# Editing a minibinder against a protein-tyrosine-phosphatase

The target is a protein-tyrosine-phosphatase from an unclassified Glaciimonas.

Target sequence: MINTILVLCLGNICRSPMAEGLFKQALPEKKIFSAGITAMVGHPADPFTIEILQQRGIDISEHRGQGLVSWMVSQADLIMTMDIAQKQYVEQKYPSAKGKVFRLGEYANSDIADPYRKDKAAFEQSYTLINAGVEEWVKRLHKIEQPVRPVKKAAHE

Starting binder sequence: NRFRRSRAARGEDPAWRRLHRPFQAFAQLLKRILLQLLMYEEFASDGEARQVRRRRQFVIDILELL

Predicted starting complex, target first:
């Protein structure tokens, strides 16, 4: 079963905390956490990220940036990245991650640009892409939890 | 529930981790296969998609035994 999801970006303040909040809301039974490849350790999420999620009933005011370390990679069943470069970096640095690292925008074949130091409109664009990616992954992860065997065959018992 | 509690305690025991490392590695491999099947299903024809779903359930059944 896919029970632990790690979401990555560079700083762990703009994109990955946003995706983490959305995944936690959609998958409350799973362990969801985020980290940064070049993290702003100890910093809260970007004010725009906090505001955008707050408008949607998601509170991440307690988030503090944390750096990606090897035990996080080992514990994760699925690792989400914002773009191809982050995926390649993680696979090269942590060979054990190969096969469980995917872009958040994989089903749309899209990279999600870094809004850091840009205006709120850039953060809203990131939110749109991140939310779409979260929804596609949640939909597909739910397929794993649904049995394929027909109930009619069980009725022959 | 007794089996689940024993399994959780065994997962935290350092000696247990050493003895069951091959099963953990196999479970991790199966999870990667599961993710690959999810990705492939997106591009499969209707007949292939049915086969992918059967393979997915087989992998899930094995993971539940581990």
């Amino acid at each position: 079963m896919i029970n632990t999801i790690l979401v990555l970006c560079l700083g762990n303040i703009c994109r990955s905390p946003m995706a983490e909040g959305l995944f936690k809301q959609a998958l409350p039974e799973k362990k969801i956490f985020s980290a940064g490849i070049t993290a702003m350790v100890g910093h809260p999420a970007d004010p725009f990220t906090i505001e955008i999620l707050q408008q949607r009933g998601i509170d991440i005011s307690e988030h503090r940036g944390q750096g990606l370390v090897s035990w996080m990679v080992s514990q994760a069943d699925l690792i989400m990245t914002m773009d191809i470069a982050q995926k390649q970096y993680v696979e090269q640095k942590y060979p054990s991650a190969k096969g469980k690292v995917f872009r958040l925008g994989e089903y749309a074949n899209s990279d999600i640009a870094d809004p850091y130091r840009k205006d709120k409109a850039a953060f809203e664009q990131s939110y749109t892409l991140i939310n779409a990616g979260v929804e596609e992954w949640v939909k597909r992860l739910h397929k794993i939890e649904q049995p394929v065997r027909p109930v009619k065959k069980a009725a022959h018992e | 529930n007794r089996f689940r509690r024993s399994r959780a305690a065994r997962g935290e025991d350092p000696a247990w981790r050493r003895l069951h490392r091959p099963f953990q590695a196999f479970a991790q491999l199966l999870k990667r296969i599961l993710l690959q099947l999810l990705m492939y299903e997106e591009f499969a024809s209707d007949g292939e998609a049915r086969q992918v779903r059967r393979r997915r359930q087989f992998v899930i059944d094995i993971l539940e035994l581990l």

All structures and binding outcomes here are computed predictions, and none has been measured.

## R32K

In predicted binding, the R32K variant improves on the starting design. Arginine and lysine at this helix 1 position both hydrogen-bond to the backbone of target Ser96 and Lys98 and rest against Gly99 and Lys100. Only arginine holds its positive charge close to target Lys100, so the gain plausibly reflects reduced repulsion. The variant becomes the parent sequence, the best design so far and the basis for further edits.

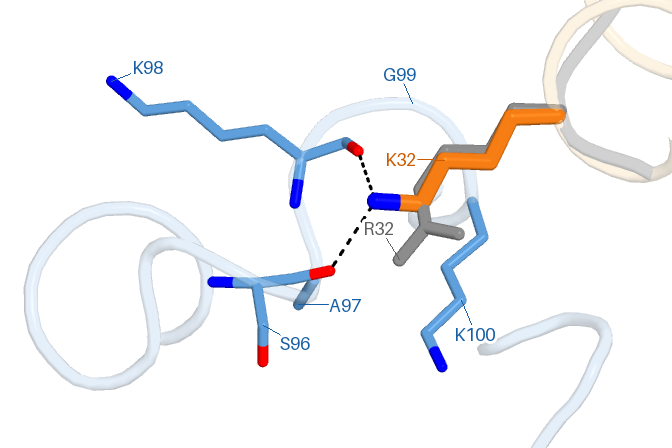
R32K, with the old side chain in gray, the new one in orange, and target residues Ser96 to Lys100 in blue. Only one of the repeated predictions is pictured each time, with dashes for its possible hydrogen bonds; the text follows the consensus of the predictions, so the two can differ.

## R4P+E42P+R56I

The predicted interface of R4P+E42P+R56I is far worse than that of the parent sequence. Binder Glu42 lies against target Tyr107 and forms a salt bridge with Arg140, whereas proline merely grazes Arg140. The other edited positions have little or no contact to lose. The pose shifts, separating binder Ile60 from target Ile144 and binder Glu64 from target Met1. The lost salt bridge may contribute, although no edit is isolated.

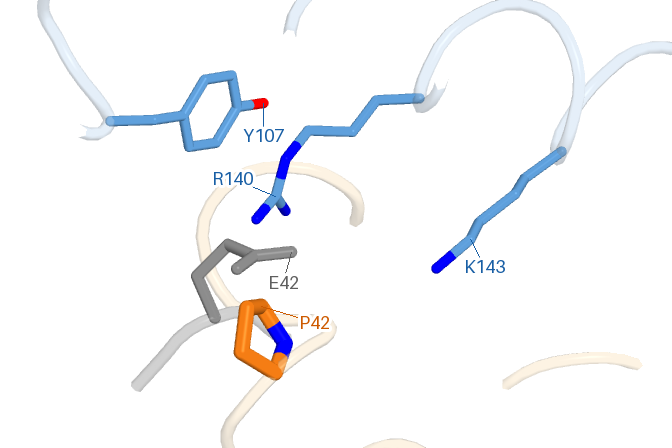
E42P beside target Tyr107, Arg140 and Lys143.

## F3V+L35Y+E64R

If the binder takes on F3V+L35Y+E64R, its engagement with the target is expected to be severely impaired. No reliable bound arrangement emerges. In the parent sequence, Phe3 has no stable contact, Glu64 touches target Met1, and Leu35 nestles among target Ile2, Leu78, Lys100 and Phe102. That largely hydrophobic pocket may not accommodate tyrosine's larger ring and polar hydroxyl.

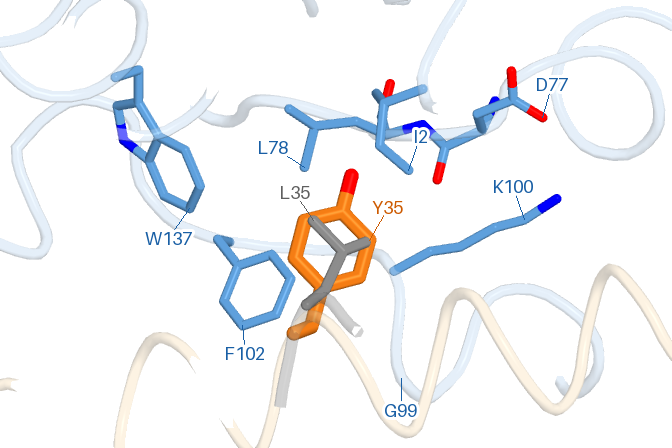
L35Y superimposed on the parent sequence's pose, among target residues including Ile2, Leu78, Lys100 and Phe102.

## R56I+Q57E+I60V

Predicted binding is essentially unchanged for R56I+Q57E+I60V. In helix 2, binder Arg56 and Gln57 only brush the target, so replacing them removes little. Valine at 60 keeps target Met1 but loses Ile144, and binder Arg53 approaches the like charge of target Lys143. This part of the helix appears tolerant, but the edits are not retained.

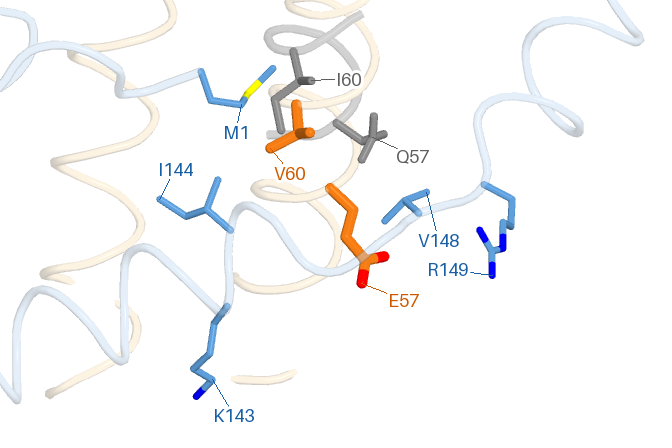
I60V and Q57E with target Met1, Lys143, Ile144, Val148 and Arg149.

## L34F

For L34F, the modelled interface is much poorer than that of the parent sequence. Binder Leu34 contacts target Ile144; phenylalanine keeps that contact and adds Ile2, while binder Glu64 loses target Met1. These changes hardly explain so large a decline, though the rigid ring may disturb how the helices sit. An extra hydrophobic contact does not guarantee a better design.

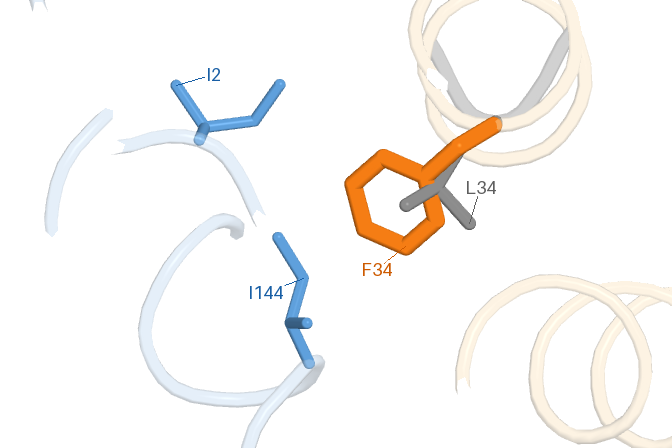
L34F with target Ile2 and Ile144.

## R7A+K31Y+L34F

With R7A+K31Y+L34F, engagement is predicted to be impaired. Binder Lys31 forms a salt bridge with target Asp77, hydrogen-bonds to the Met1 backbone and leans on Ile2. Uncharged tyrosine only skims target Met1 and Ile144, in a different pose where binder Phe34 has no lasting contact. Loop position 7 has none before or after. Losing the lysine may matter, but L34F is already damaging alone.

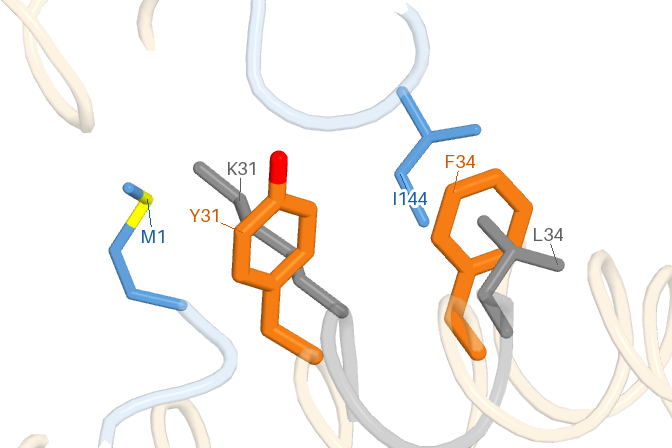
K31Y and L34F near target Met1 and Ile144, with the old binder superimposed on the new pose.

## Q36N

In computed binding, the Q36N variant is about level with the parent sequence. Asparagine is one carbon shorter but retains the amide, and with it the hydrogen bond to the backbone of target Gly99. Binder Arg56 gains a contact with target Ile144 without evident benefit, and the parent sequence stands.

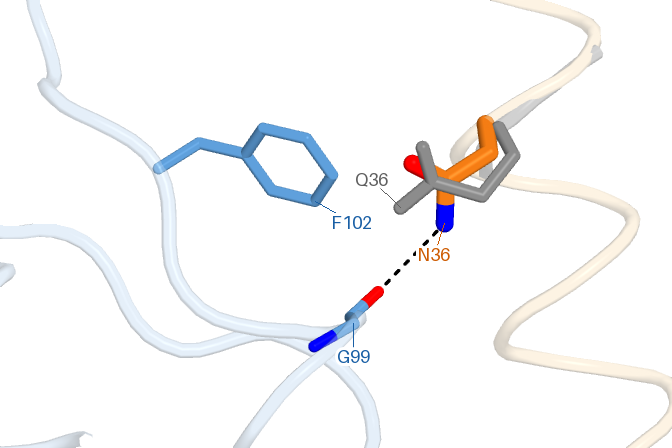
Q36N beside target Gly99 and Phe102.

## M39V+E42P+F43R

The predicted interface of M39V+E42P+F43R is better than that of the parent sequence. Binder Arg43 forms a salt bridge with target Glu106, where phenylalanine had no persistent partner. Valine at 39 keeps methionine's contacts with target Phe102, Glu106 and Trp137 but releases Tyr107, which now hydrogen-bonds to the backbone of binder Leu38. Proline at 42 gives up the salt bridge yet sits against target Tyr107 and Arg140, and binder Arg56 gains target Ile144.

E42P also occurs in the much poorer R4P+E42P+R56I, so its effect may depend on its neighbors, or the new charge pair may outweigh its cost. All three edits are carried forward.

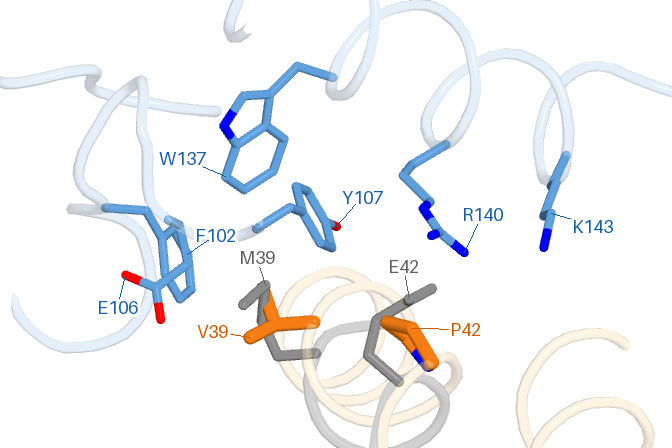
M39V and E42P with target Phe102, Glu106, Tyr107, Trp137, Arg140 and Lys143.

## R4P+Q36N+E64R

If the binder adopts R4P+Q36N+E64R, engagement is expected to be preserved. Binder Gln36 now only grazes target Gly99 and Phe102, and asparagine restores the hydrogen bond to the Gly99 backbone. Arginine at 64 rests on target Met1 as glutamate does, and loop position 4 remains without a partner. The extra bond brings no clear gain, and the variant is set aside.

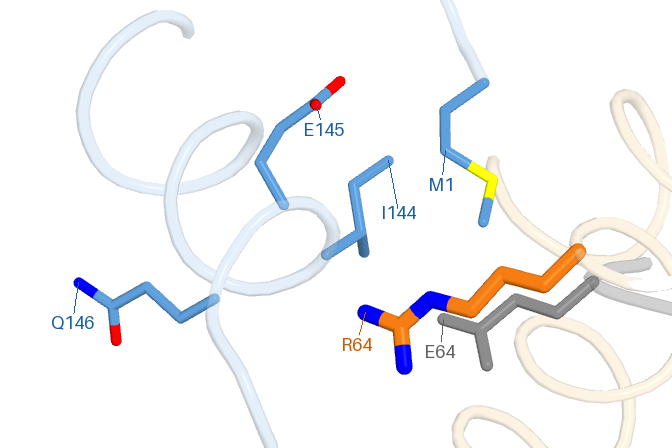
E64R with target Met1, Ile144, Glu145 and Gln146.

## L29P

Predicted binding is greatly impaired in the L29P variant, for which no dependable pose is found. Binder Leu29 has no stable target contact, but it lies in helix 1 just ahead of the binding residues. Proline lacks the backbone hydrogen needed for helical bonding and probably distorts this stretch.

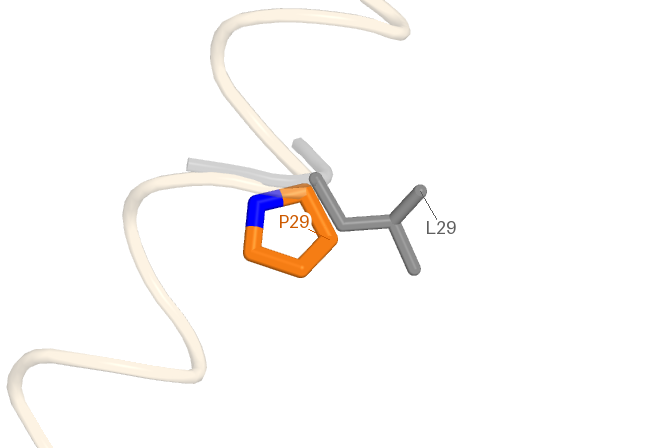
L29P, with no target residue near enough to be drawn.

## L34I+L35R+L63R

The computed interface of L34I+L35R+L63R is far worse than that of the parent sequence, and the binder cannot be placed with confidence. All three leucines cover nonpolar target surface: position 34 at Ile144, 35 in the pocket, and 63 at Met1. Burying arginine's charge there would be costly, though the individual effects cannot be separated.

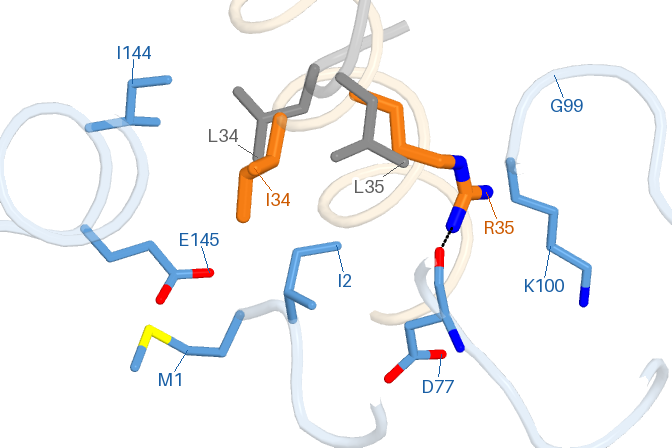
L35R and L34I with target residues including Met1, Ile2, Lys100 and Ile144.

## I60V

With I60V, modelled engagement is preserved. Valine lacks one of isoleucine's carbons but here still reaches both target Met1 and Ile144, suggesting that either branched hydrophobic residue suffices. The parent sequence keeps Ile60.

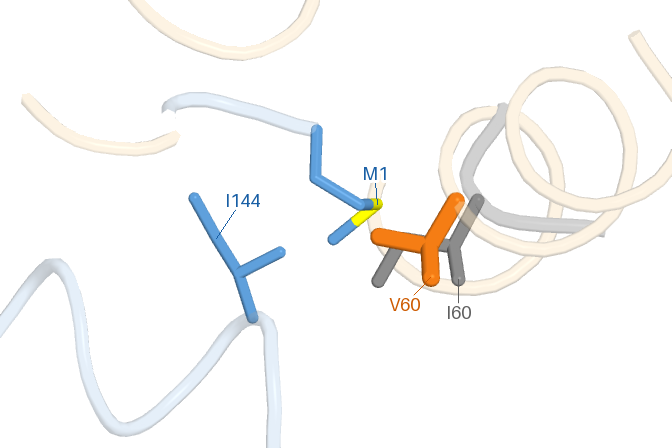
I60V with target Met1 and Ile144.

## E41D

In predicted binding, the E41D variant is severely impaired. Binder Glu41 forms a salt bridge with target Lys143, whereas aspartate makes no sustained contact. Binder Pro42 also loses target Tyr107, and binder Arg43 loses its salt bridge with target Glu106. Because the charge is conserved, the likely cause is aspartate's shorter reach or its weaker preference for helices.

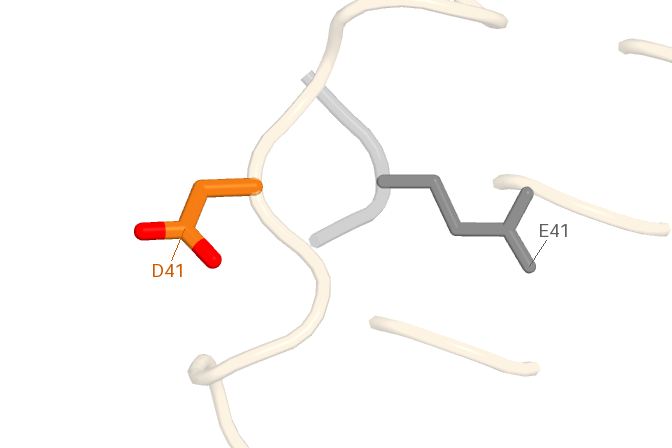
E41D, with the old binder superimposed on the new pose and no target residue close enough to show.

## E12K

The predicted interface of E12K is roughly equal to that of the parent sequence. Neither residue at this binder loop position holds a contact with the target, which probably explains why reversing the charge matters so little. The edit is not kept.

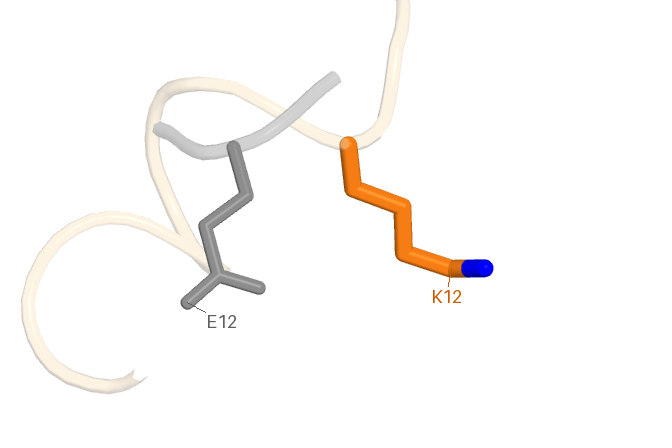
E12K, with the old binder overlaid on the new pose and no target residue within drawing range.

## K32L+L35Y+L38Y

If the binder takes on K32L+L35Y+L38Y, engagement is expected to fall sharply, and no trustworthy pose emerges. Leucine at 32 cannot reproduce lysine's hydrogen bonds to the target backbone. Tyrosines add bulk at the pocket and at position 38, where leucine lies against target Arg140 and Ile144. Both variants containing L35Y fare similarly, which implicates that edit without isolating it.

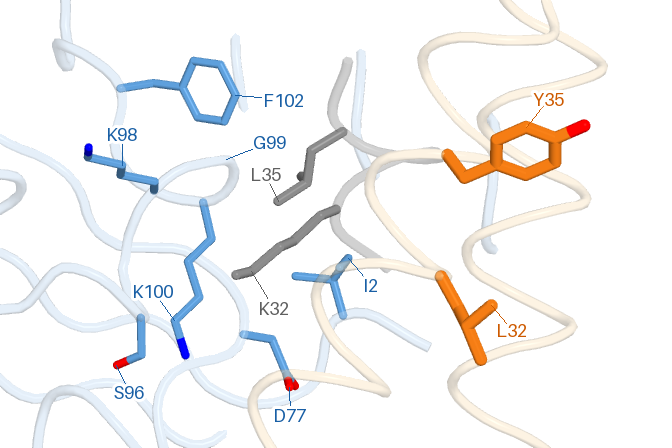
K32L and L35Y overlaid on the parent sequence's pose, with target residues including Ile2, Ser96, Lys98 and Phe102.

## L35K+E41Q+E64T

Computed binding is much weaker for L35K+E41Q+E64T, which also lacks a reliable pose. Lysine at 35 would bring charge into the pocket beside target Lys100, neutral glutamine at 41 cannot form the salt bridge with target Lys143, and threonine shortens a side chain that touches target Met1. Any of these could contribute.

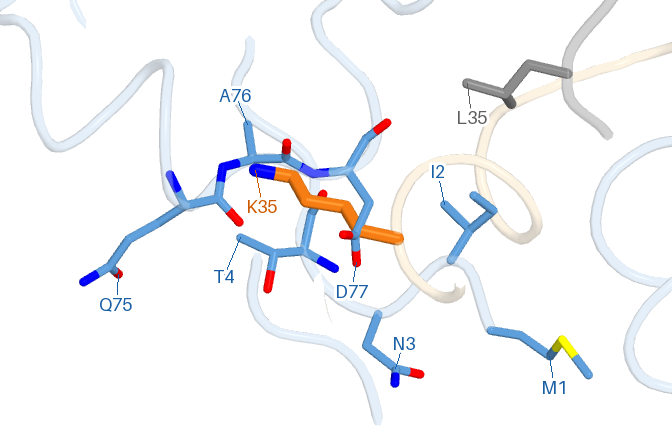
L35K overlaid on the parent sequence's pose, with target residues including Met1, Ile2 and Asp77.

## Q36N+R56I+E64R

The modelled interface of Q36N+R56I+E64R is better than that of the parent sequence. Binder Asn36 turns glancing contacts into a hydrogen bond with the target Gly99 backbone and packing against Phe102. Arginine at 64 trades contact with target Met1 for a hydrogen bond to the Gln146 backbone. Binder Arg56 lies against target Lys143 and Ile144, whereas isoleucine only brushes Ile144, and binder Leu38 loses target Arg140.

Each edit has appeared in a variant with no clear gain, so the benefit seems to arise from their combination. All three are carried forward.

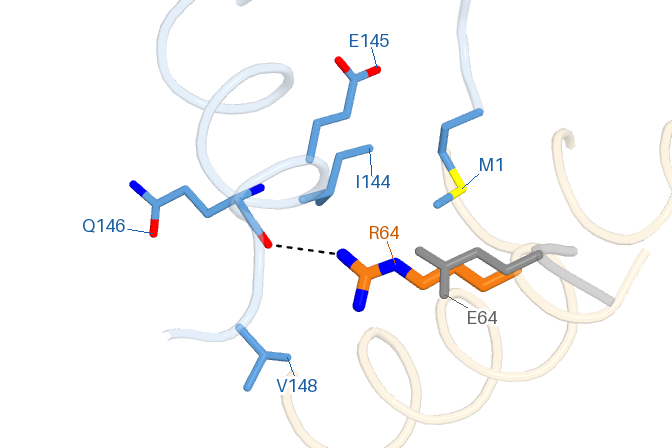
E64R with target Met1, Ile144, Glu145, Gln146 and Val148.

## L29F

With L29F, engagement is predicted to be preserved. Neither side chain has a steady partner on the target. Tolerance of phenylalanine supports the inference that proline at this position harms the helix backbone. The edit is not retained.

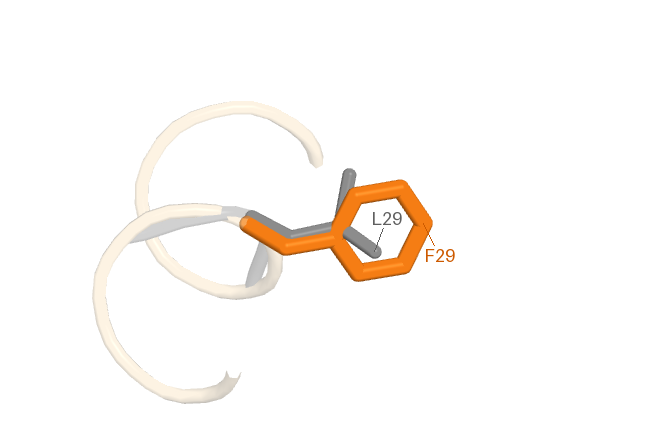
L29F, with no target residue close enough to appear.

## The final design and what the predictions favor

The best design overall is R32K+Q36N+M39V+E42P+F43R+R56I+E64R, whose interface is confidently modelled and predicted to be far better than the starting one.

Final binder sequence: NRFRRSRAARGEDPAWRRLHRPFQAFAQLLKKILLNLLVYEPRASDGEARQVRRRIQFVIDILRLL

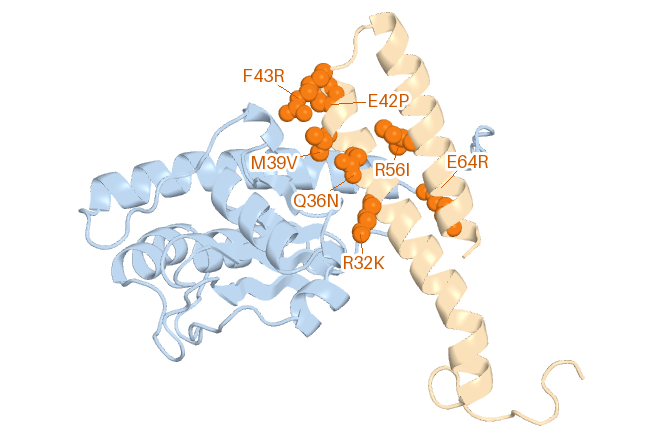
The final complex, with the target in pale blue, the binder in pale orange and side chains that differ from the start as orange spheres.

The predictions favor an aliphatic core on binder helix 1: Leu35 in the pocket of target Ile2, Leu78, Lys100 and Phe102, leucines at 34 and 38 against target Ile144, and valine at 39 against target Phe102 and Trp137. Helix 2 covers target Met1 with leucine at 63 and isoleucine or valine at 60.

Around this core they favor complementary charges, pairing binder Lys31, Glu41 and Arg43 with target Asp77, Lys143 and Glu106, respectively. Binder Lys32, Asn36 and Arg64 hydrogen-bond to the target backbone, the last two being favored together with Ile56. Binder Pro42 suits target Tyr107 when accompanied by M39V and F43R.

Single edits argue against phenylalanine at 34, aspartate at 41 and proline at 29, while combined edits suggest avoiding tyrosine or a positive charge at 35.